The target, an archaeal arsenate reductase (glutaredoxin), had this sequence: MPRLYHNPSCSKSQQTITFLTEKNASFTEVRYLETPPSVSELLSLISRLKTPLPTLIRTGEDDFHRSGVSVNELHDPQVVANLINEFPILLQRPIYDDGEVAVIGRPPEDIFSYYSSSNE

The starting design was a nanobody (VHH): DVQLQASGGGSVQAGGSLRLSCVASQNIDSFFTMGWYRQVPGSQRERVALIRKENTNYAGSVEGRFTISRDNAKNSIYLQMNNLKPEDSAVYYCRALVNGSYWGQGTQVTVSS

In silico complex, binder last:
């Protein structure tokens, strides 16, 4: 079953849920701030990303600056997975992951286009 | 396959100090982070302090009172806990984040009024 990694207070997450609901899509919500993904889960998600790995990290957050991780390290999947596991706030969202491809909804239209091409 | 041995817990009166130690079974230079978590019965574990290379991060409730440090030669991290309060009473766990999480067995800290 597809997963939507999101923060429900985020406007782009809300837009994505509205789109999927209008399509009668089946998916599991993953509220990653409440239930942080394991390192193993994050490595699996990373293996399905279509975009460059550093786009998964919200580098503007205070927790990124305090982590001691440099932007140059964000090309390493283990570093990114560990970083998000330690600081879940750093996960870029929303992410639609159907088990074959993970798509970051920034803009949300990237999810909409992927969903339509895969399901219609 | 990392093994962690935590020690240094005990009973103290409020205002007292304790120093926790955690020894890893291997060289810690390549670890992503090491740190201390604590748990009160019936609650989830909460993060207390982290160290990555020279970077440290503390929970707000312990900042200014607790100090995490690392000794690579001894494959160890430490938590110096000063000005202890009854609300610091918990089981303290050492954690290493490498290719996943590795946890030590806990060490009890009890702070009495």
């Amino acid at each position: 079953m597809p997963r939507l990694y999101h923060n429900p207070s985020c406007s782009k997450s809300q837009q994505t849920i509205t789109f999927l609901t209008e399509k009668n899509a089946s998916f599991t919500e993953v509220r990653y701030l409440e239930t942080p993904p394991s390192v193993s889960e994050l490595l699996s998600l990373i293996s399905r990303l279509k975009t460059p790995l550093p786009t998964l990290i919200r580098t503007g957050e205070d927790d990124f600056h305090r982590s001691g991780v440099s932007v140059n390290e964000l090309h390493d999947p283990q570093v990114v997975a560990n970083l998000i596991n330690e600081f879940p706030i750093l996960l870029q969202r929303p992410i639609y992951d159907d088990g074959e491809v993970a798509v970051i909804g920034r803009p949300p239209e990237d999810i909409f286009s992927y969903y339509s091409s895969s399901n219609e | 396959d990392v093994q962690l041995q935590a020690s240094g817990g005990g009973s103290v009166q409020a205002g007292g100090s304790l120093r926790l130690s955690c020894v890893a079974s291997q060289n810690i230079d390549s670890f992503f982070t090491m740190g201390w978590y604590r748990q009160v019965p019936g609650s989830q574990r909460e993060r207390v302090a982290l160290i990555r290379k020279e970077n440290t991060n503390y929970a707000g409730s312990v900042e200014g009172r607790f100090t995490i440090s690392r000794d690579n030669a001894k494959n160890s991290i430490y938590l110096q806990m000063n000005n202890l309060k009854p609300e610091d009473s918990a089981v303290y766990y050492c954690r290493a984040l490498v290719n996943g999480s590795y946890w030590g067995q806990g060490t009890q800290v009890t702070v009495s009024s």

Residues are numbered sequentially along each chain, not by an antibody scheme. All structures here were modeled, and every effect on binding is a prediction drawn from them, not a measurement.

The site was largely helical. On the target, V69, V79, L83 and F87 offered nonpolar surface among the polar N82 and N85 and the acidic E73 and E86. The binder's CDR1 placed F32 against target V69, V79, N82 and L83, while CDR2 reached G68, V69, E73, E86 and F87, and CDR3 lay along N82, N85 and E86. Each mutant was built on the best design so far, called the reference, and compared with it.

The first mutant, L97M in CDR3, had higher predicted affinity than the starting design and became the reference. Leucine had packed against target N82 and E86, and methionine kept both while also reaching V39 and N85. Its longer, unbranched side chain probably lay more easily along this stretch of helix. Binder F32 also came against target E86, although binder Y37 lost its hydrogen bond to that residue.

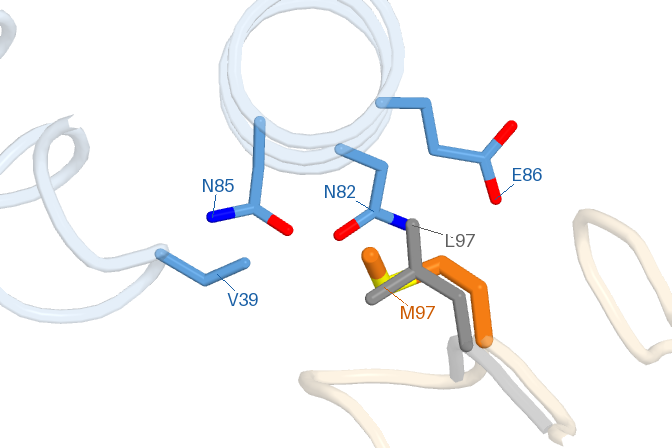
L97M beside target V39, N82, N85 and E86, with the old side chain in gray, the new one in orange and target residues in blue. Each close-up shows one of several predicted models, with close polar atoms joined by dashes; the text counts only contacts that most of the models share.

N99Y, also in CDR3, was expected to reduce affinity greatly. The asparagine had hydrogen-bonded to target Q78 through its backbone, and with tyrosine the complex could not be modeled reliably. A backbone bond does not require a particular side chain, so the ring may instead have disturbed the loop's shape or crowded the target.

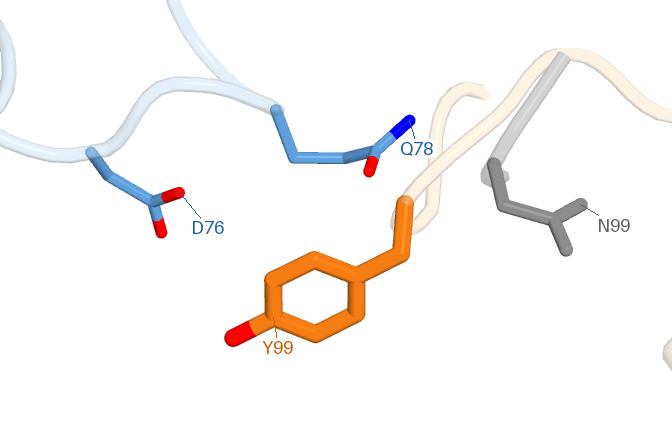
N99Y near target D76 and Q78.

The CDR2 mutation L50F underperformed in silico. Phenylalanine kept the leucine's contact with target F87 and added S67, and new polar contacts formed elsewhere with target E73 and E86. However, binder F32, T33 and M97 all stopped packing against target E86. The larger ring seems to have shifted the interface, costing more in close fit than the additions returned.

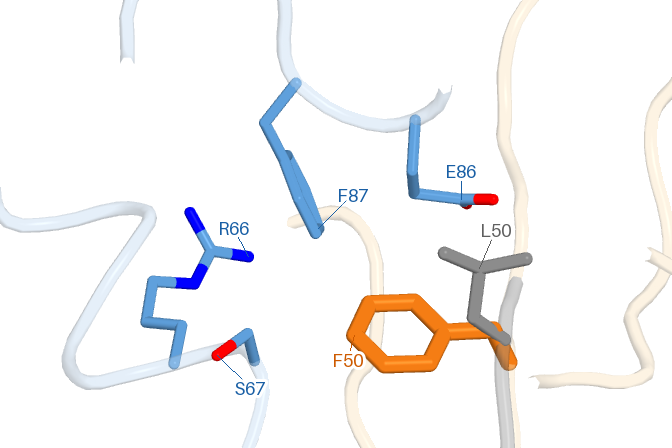
L50F with target R66, S67, E86 and F87.

With M97R, predicted affinity was much lower. Arginine made a salt bridge with target E86 and a hydrogen bond to N85, and still touched N82, but it lost the methionine's contact with V39. Binder F32 and T33 also gave up their packing on target E86. Pairing opposite charges looked attractive, yet the position apparently suited a nonpolar chain, perhaps because a partly buried arginine pays heavily for shedding water.

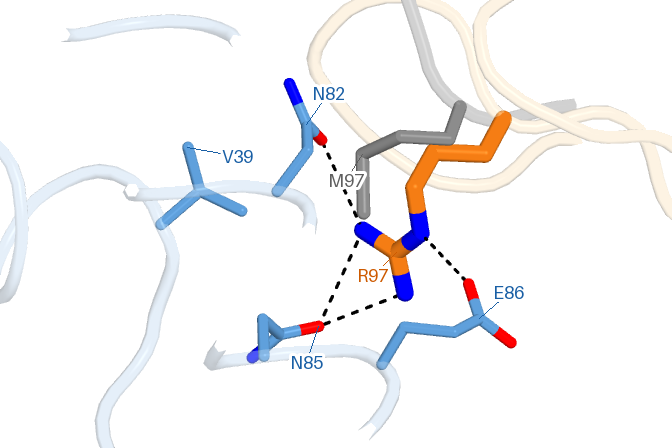
M97R among target V39, N82, N85 and E86.

N55E in CDR2 was expected to reduce affinity sharply. The asparagine had rested against target G68, whereas the mutant had no dependable binding pose. Glutamate is longer and charged, and may have been hard to accommodate so close to the target's backbone, though no modeled contacts were available to confirm this.

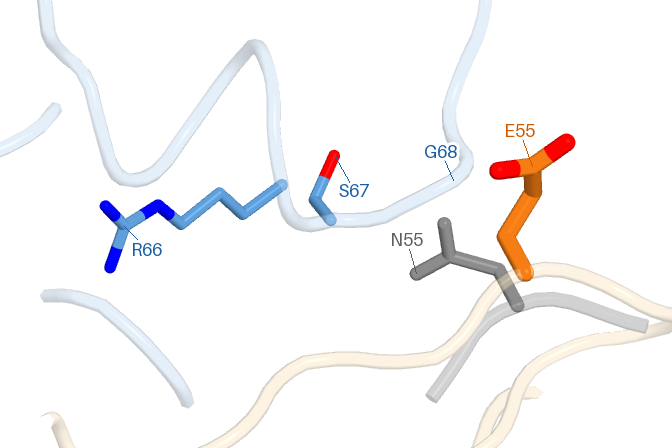
N55E next to target R66, S67 and G68.

F32V, in CDR1, underperformed badly in silico. The phenylalanine had spanned target V69, V79, N82, L83 and E86, and without it the model did not settle on a credible complex. Valine was presumably too short to cover this largely nonpolar patch.

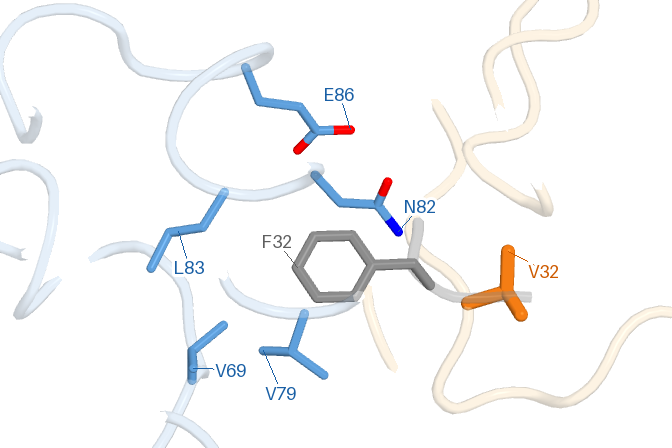
F32V laid onto the reference pose, with target V69, V79, N82, L83 and E86.

Predicted affinity was far lower for Y58D in CDR2. The tyrosine had only grazed target R66, yet the aspartate mutant could not be placed on the target with confidence. So slight a contact did not explain the loss. The ring may have supported the binder's own structure, a role that a small acid would fill poorly.

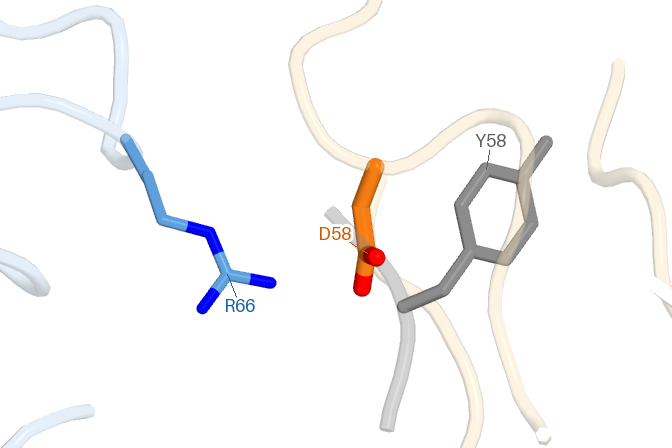
Y58D laid onto the reference pose, near target R66.

At the neighboring position, N57S had lower predicted affinity. Asparagine had packed on target F87, while serine left it for R66, touching that residue and hydrogen-bonding to its backbone. Binder K53 gained a salt bridge with target E73, but binder R47 lost its bond to the target E86 backbone, and binder F32 and M97 lost some packing. The new polar contacts apparently did not make up for the uncovered ring and looser fit.

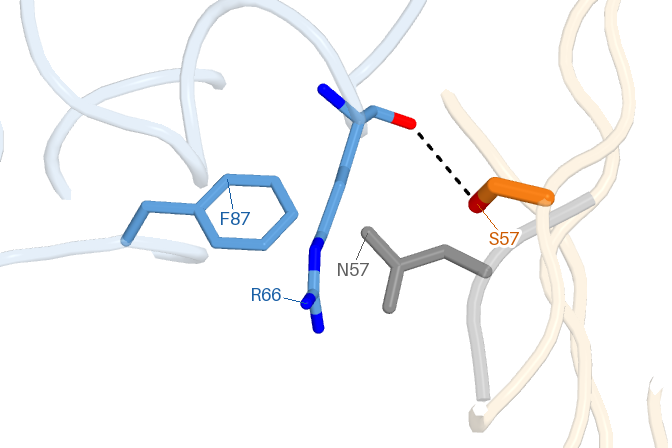
N57S with target R66 and F87.

F32L was expected to reduce affinity by a wide margin. As with valine, a well-defined complex was lost, and with it the phenylalanine's packing across the target patch around V69 and V79. Leucine is larger than valine and strongly hydrophobic, which suggested that the patch needed the reach or flat shape of a ring as well.

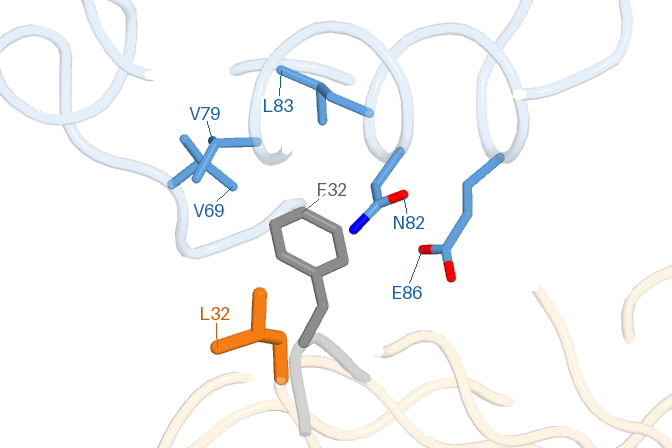
F32L laid onto the reference pose, with target V69, V79, N82, L83 and E86.

F32Y fell far below the reference in silico and likewise yielded no trustworthy pose. Tyrosine kept the ring and added only a hydroxyl, which may have found neither room nor a polar partner among target V69, V79 and L83. Together, the substitutions at this position pointed to a close fit for phenylalanine in both shape and polarity.

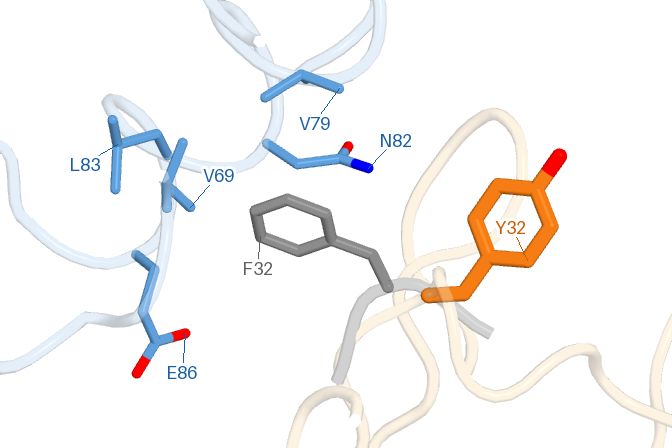
F32Y with target V69, V79, N82, L83 and E86.

The charge reversal R95E in CDR3 lowered predicted affinity. Arginine had hydrogen-bonded to target N85 and had both packed and formed a salt bridge with E86. Glutamate lost these contacts and put a negative charge beside target E86, the likely cause of the decline. Binder T33 also stopped packing there, and a new salt bridge between binder R47 and target D63 was not enough to compensate.

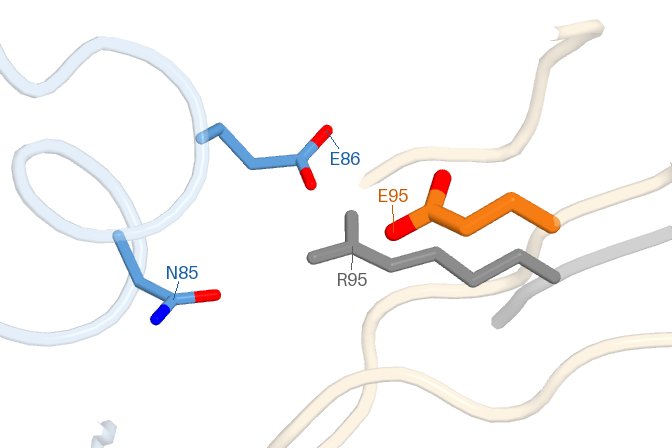
R95E facing target N85 and E86.

For L50S, predicted affinity was much lower. Leucine had packed on target F87, but serine only brushed F87 and E86. Binder F32 and M97 lost their packing on target E86, and binder R47 lost its hydrogen bond to that residue's backbone. Since phenylalanine had also done worse, the space seemed to call for a medium-sized hydrophobic side chain.

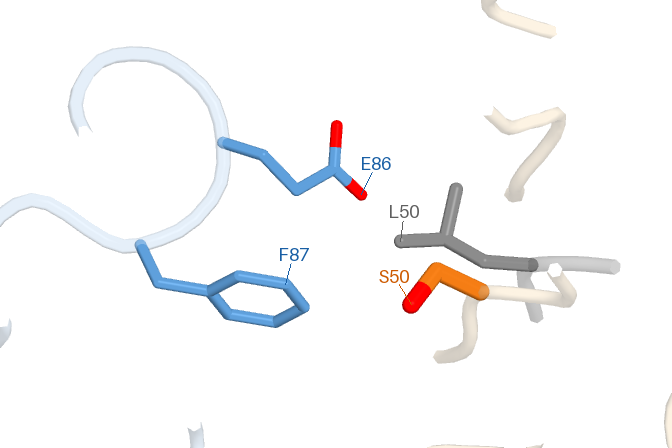
L50S beside target E86 and F87.

V98L in CDR3 underperformed the reference in silico. Both residues made the same backbone hydrogen bond to target N82, and leucine added no contact of its own, while binder T33 and M97 ceased to pack on target E86. The effect was probably indirect, with the β-branched valine better at holding the loop in position.

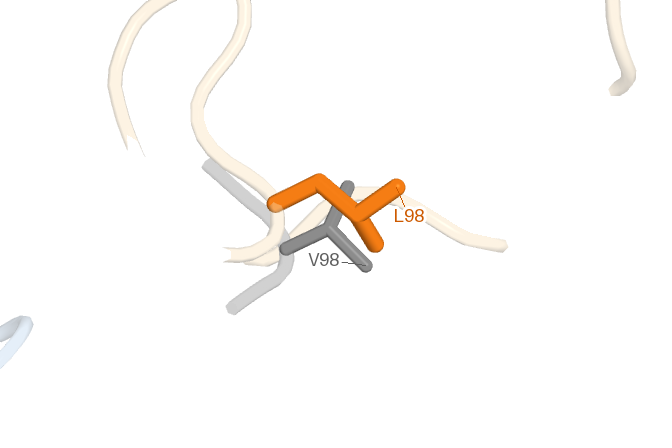
T​he V98L mutation, with no target residue close enough to be drawn.

T33S in CDR1 was expected to enhance affinity, and it joined L97M in the reference. Serine kept the threonine's hydrogen bond to target E86 but no longer packed against it, and binder F32 lost touch with target L83. The contacts therefore did not account for the gain. Removing the methyl group may have let the hydroxyl meet the carboxylate with less crowding.

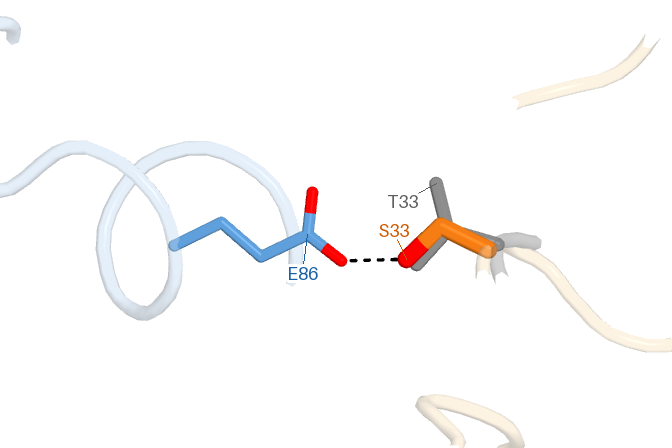
T33S with target E86.

Predicted affinity was higher with N57Y, and the reference became L97M/T33S/N57Y. Tyrosine retained the asparagine's packing on target F87 and extended it to R66. Nearby, binder N55 formed a hydrogen bond to the backbone of target R66, and the backbone of binder Y58 bonded to the same residue. Serine had traded one partner for the other, whereas the aromatic ring covered both, which plausibly seated this part of CDR2 more firmly.

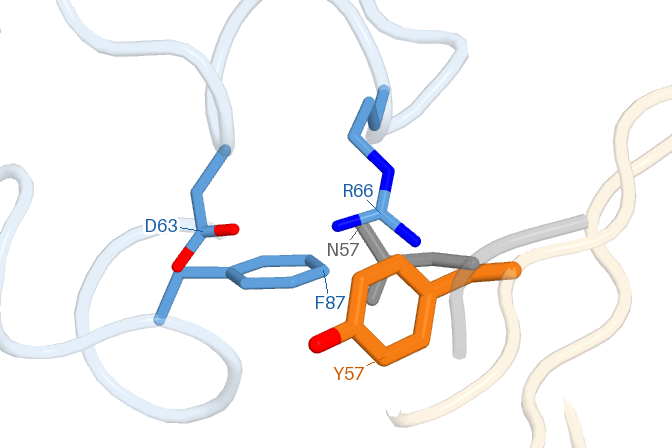
N57Y with target D63, R66 and F87.

S101E in CDR3 left predicted affinity essentially unchanged and was not kept. Serine and glutamate alike barely reached target N85. Hydrogen bonds appeared from binder R95 to target N85 and from the binder N99 backbone to target Q78, without evident benefit. This peripheral position probably left the added charge in solvent.

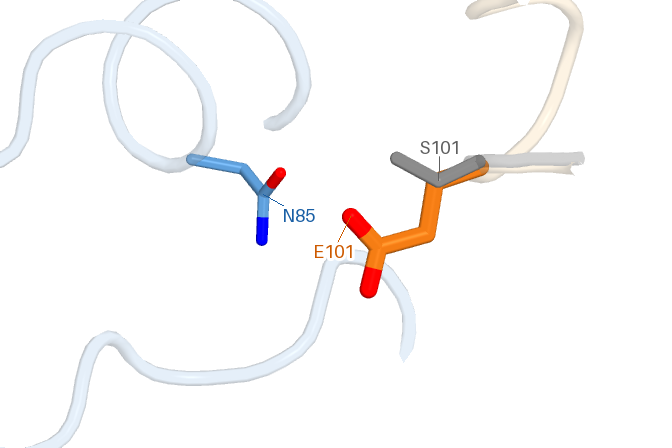
S101E near target N85.

The CDR2 mutation R52F was expected to reduce affinity substantially. Arginine had hydrogen-bonded to the backbone of target G68, packed on V69 and formed a salt bridge with E73. Phenylalanine packed on target S67, V69, E86 and F87, but could make neither polar interaction. Binder Q44, R47 and N55 also lost contacts with target E34, D63 and G68, respectively. Broader packing, even with small gains at binder F32 and R95, seemed a poor exchange for the arginine's charge and directional bonding.

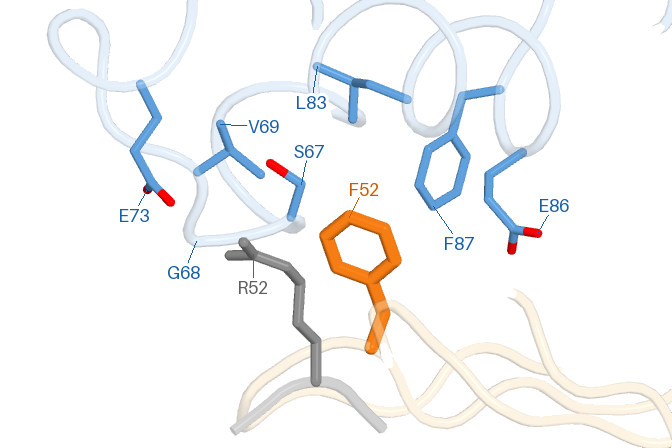
R52F among target S67, G68, V69, E73, L83, E86 and F87.

The reversion M97L performed about as well as the reference in silico, and methionine stayed. Leucine gave up target V39 and N85 and packed on N82 and E86. Binder R95 exchanged its salt bridge with target E86 for a hydrogen bond to N85, and binder F32 touched target L83 instead of E86. Methionine's earlier advantage thus appeared to depend on the rest of the binder, fading once S33 and Y57 were present.

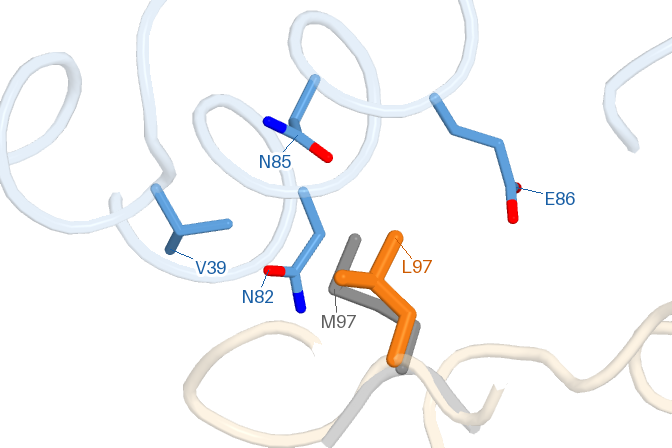
M97L with target V39, N82, N85 and E86.

G100A in CDR3 made no appreciable difference to predicted affinity and was not carried forward. Glycine had lain just within reach of target V39 and N82, and alanine only skimmed V39, while binder S101 gained a hydrogen bond to target N85. The loop apparently had room for a methyl group but little for it to pack against.

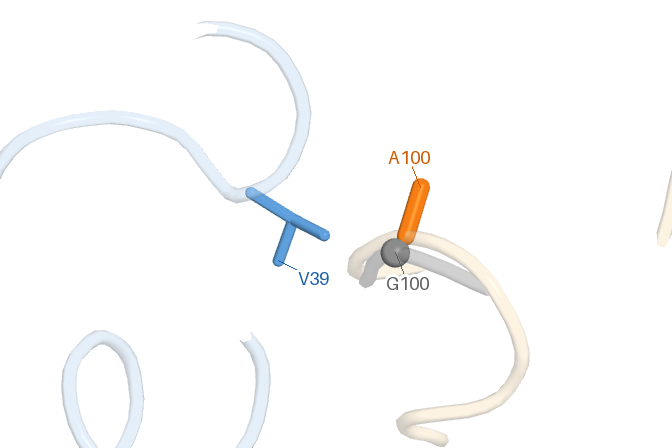
G100A near target V39.

The best design was L97M/T33S/N57Y. Its interface was modeled with confidence, and its predicted affinity was far higher than that of the starting design.

Its sequence was: DVQLQASGGGSVQAGGSLRLSCVASQNIDSFFSMGWYRQVPGSQRERVALIRKENTYYAGSVEGRFTISRDNAKNSIYLQMNNLKPEDSAVYYCRAMVNGSYWGQGTQVTVSS

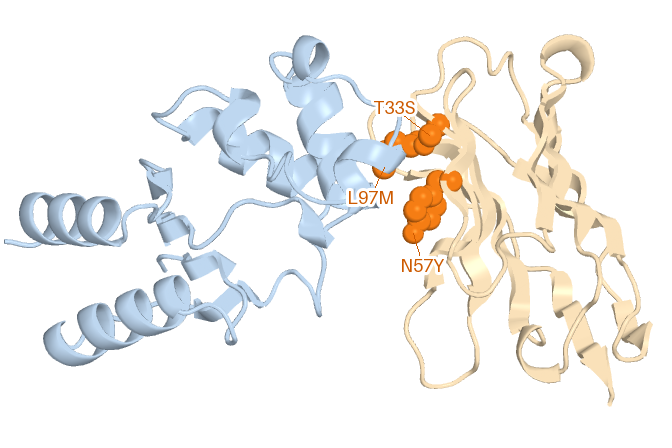
The whole final complex, with the target in pale blue, the binder in pale orange and the side chains that differ from the start as orange spheres.

The predictions favored a binder that covered this target's nonpolar patches with closely fitted side chains and met its acids with well-placed polar groups. Binder F32, over target V69 and V79, accepted none of the replacements tried, even tyrosine. Target F87 was best served by leucine at binder position 50 and by tyrosine at 57, which also covered target R66. Binder position 97 favored a nonpolar chain along the target's N82 helix, with methionine and leucine comparable in the final background. Among the polar contacts, the models favored binder R52 for target E73 and the G68 backbone, and binder R95 and the small hydroxyl of S33 for target E86.

The predictions argued against acids at binder positions 55, 58 and 95, arginine at 97, phenylalanine at 50 or 52, and serine at 50 or 57. They also favored keeping binder V98 and N99, where larger side chains did worse although the original contacts ran through the backbone. Binder positions 100 and 101 tolerated the changes tried but gained nothing. A new salt bridge or hydrogen bond was a poor guide to predicted affinity when the packing around target E86 and F87 was lost to obtain it.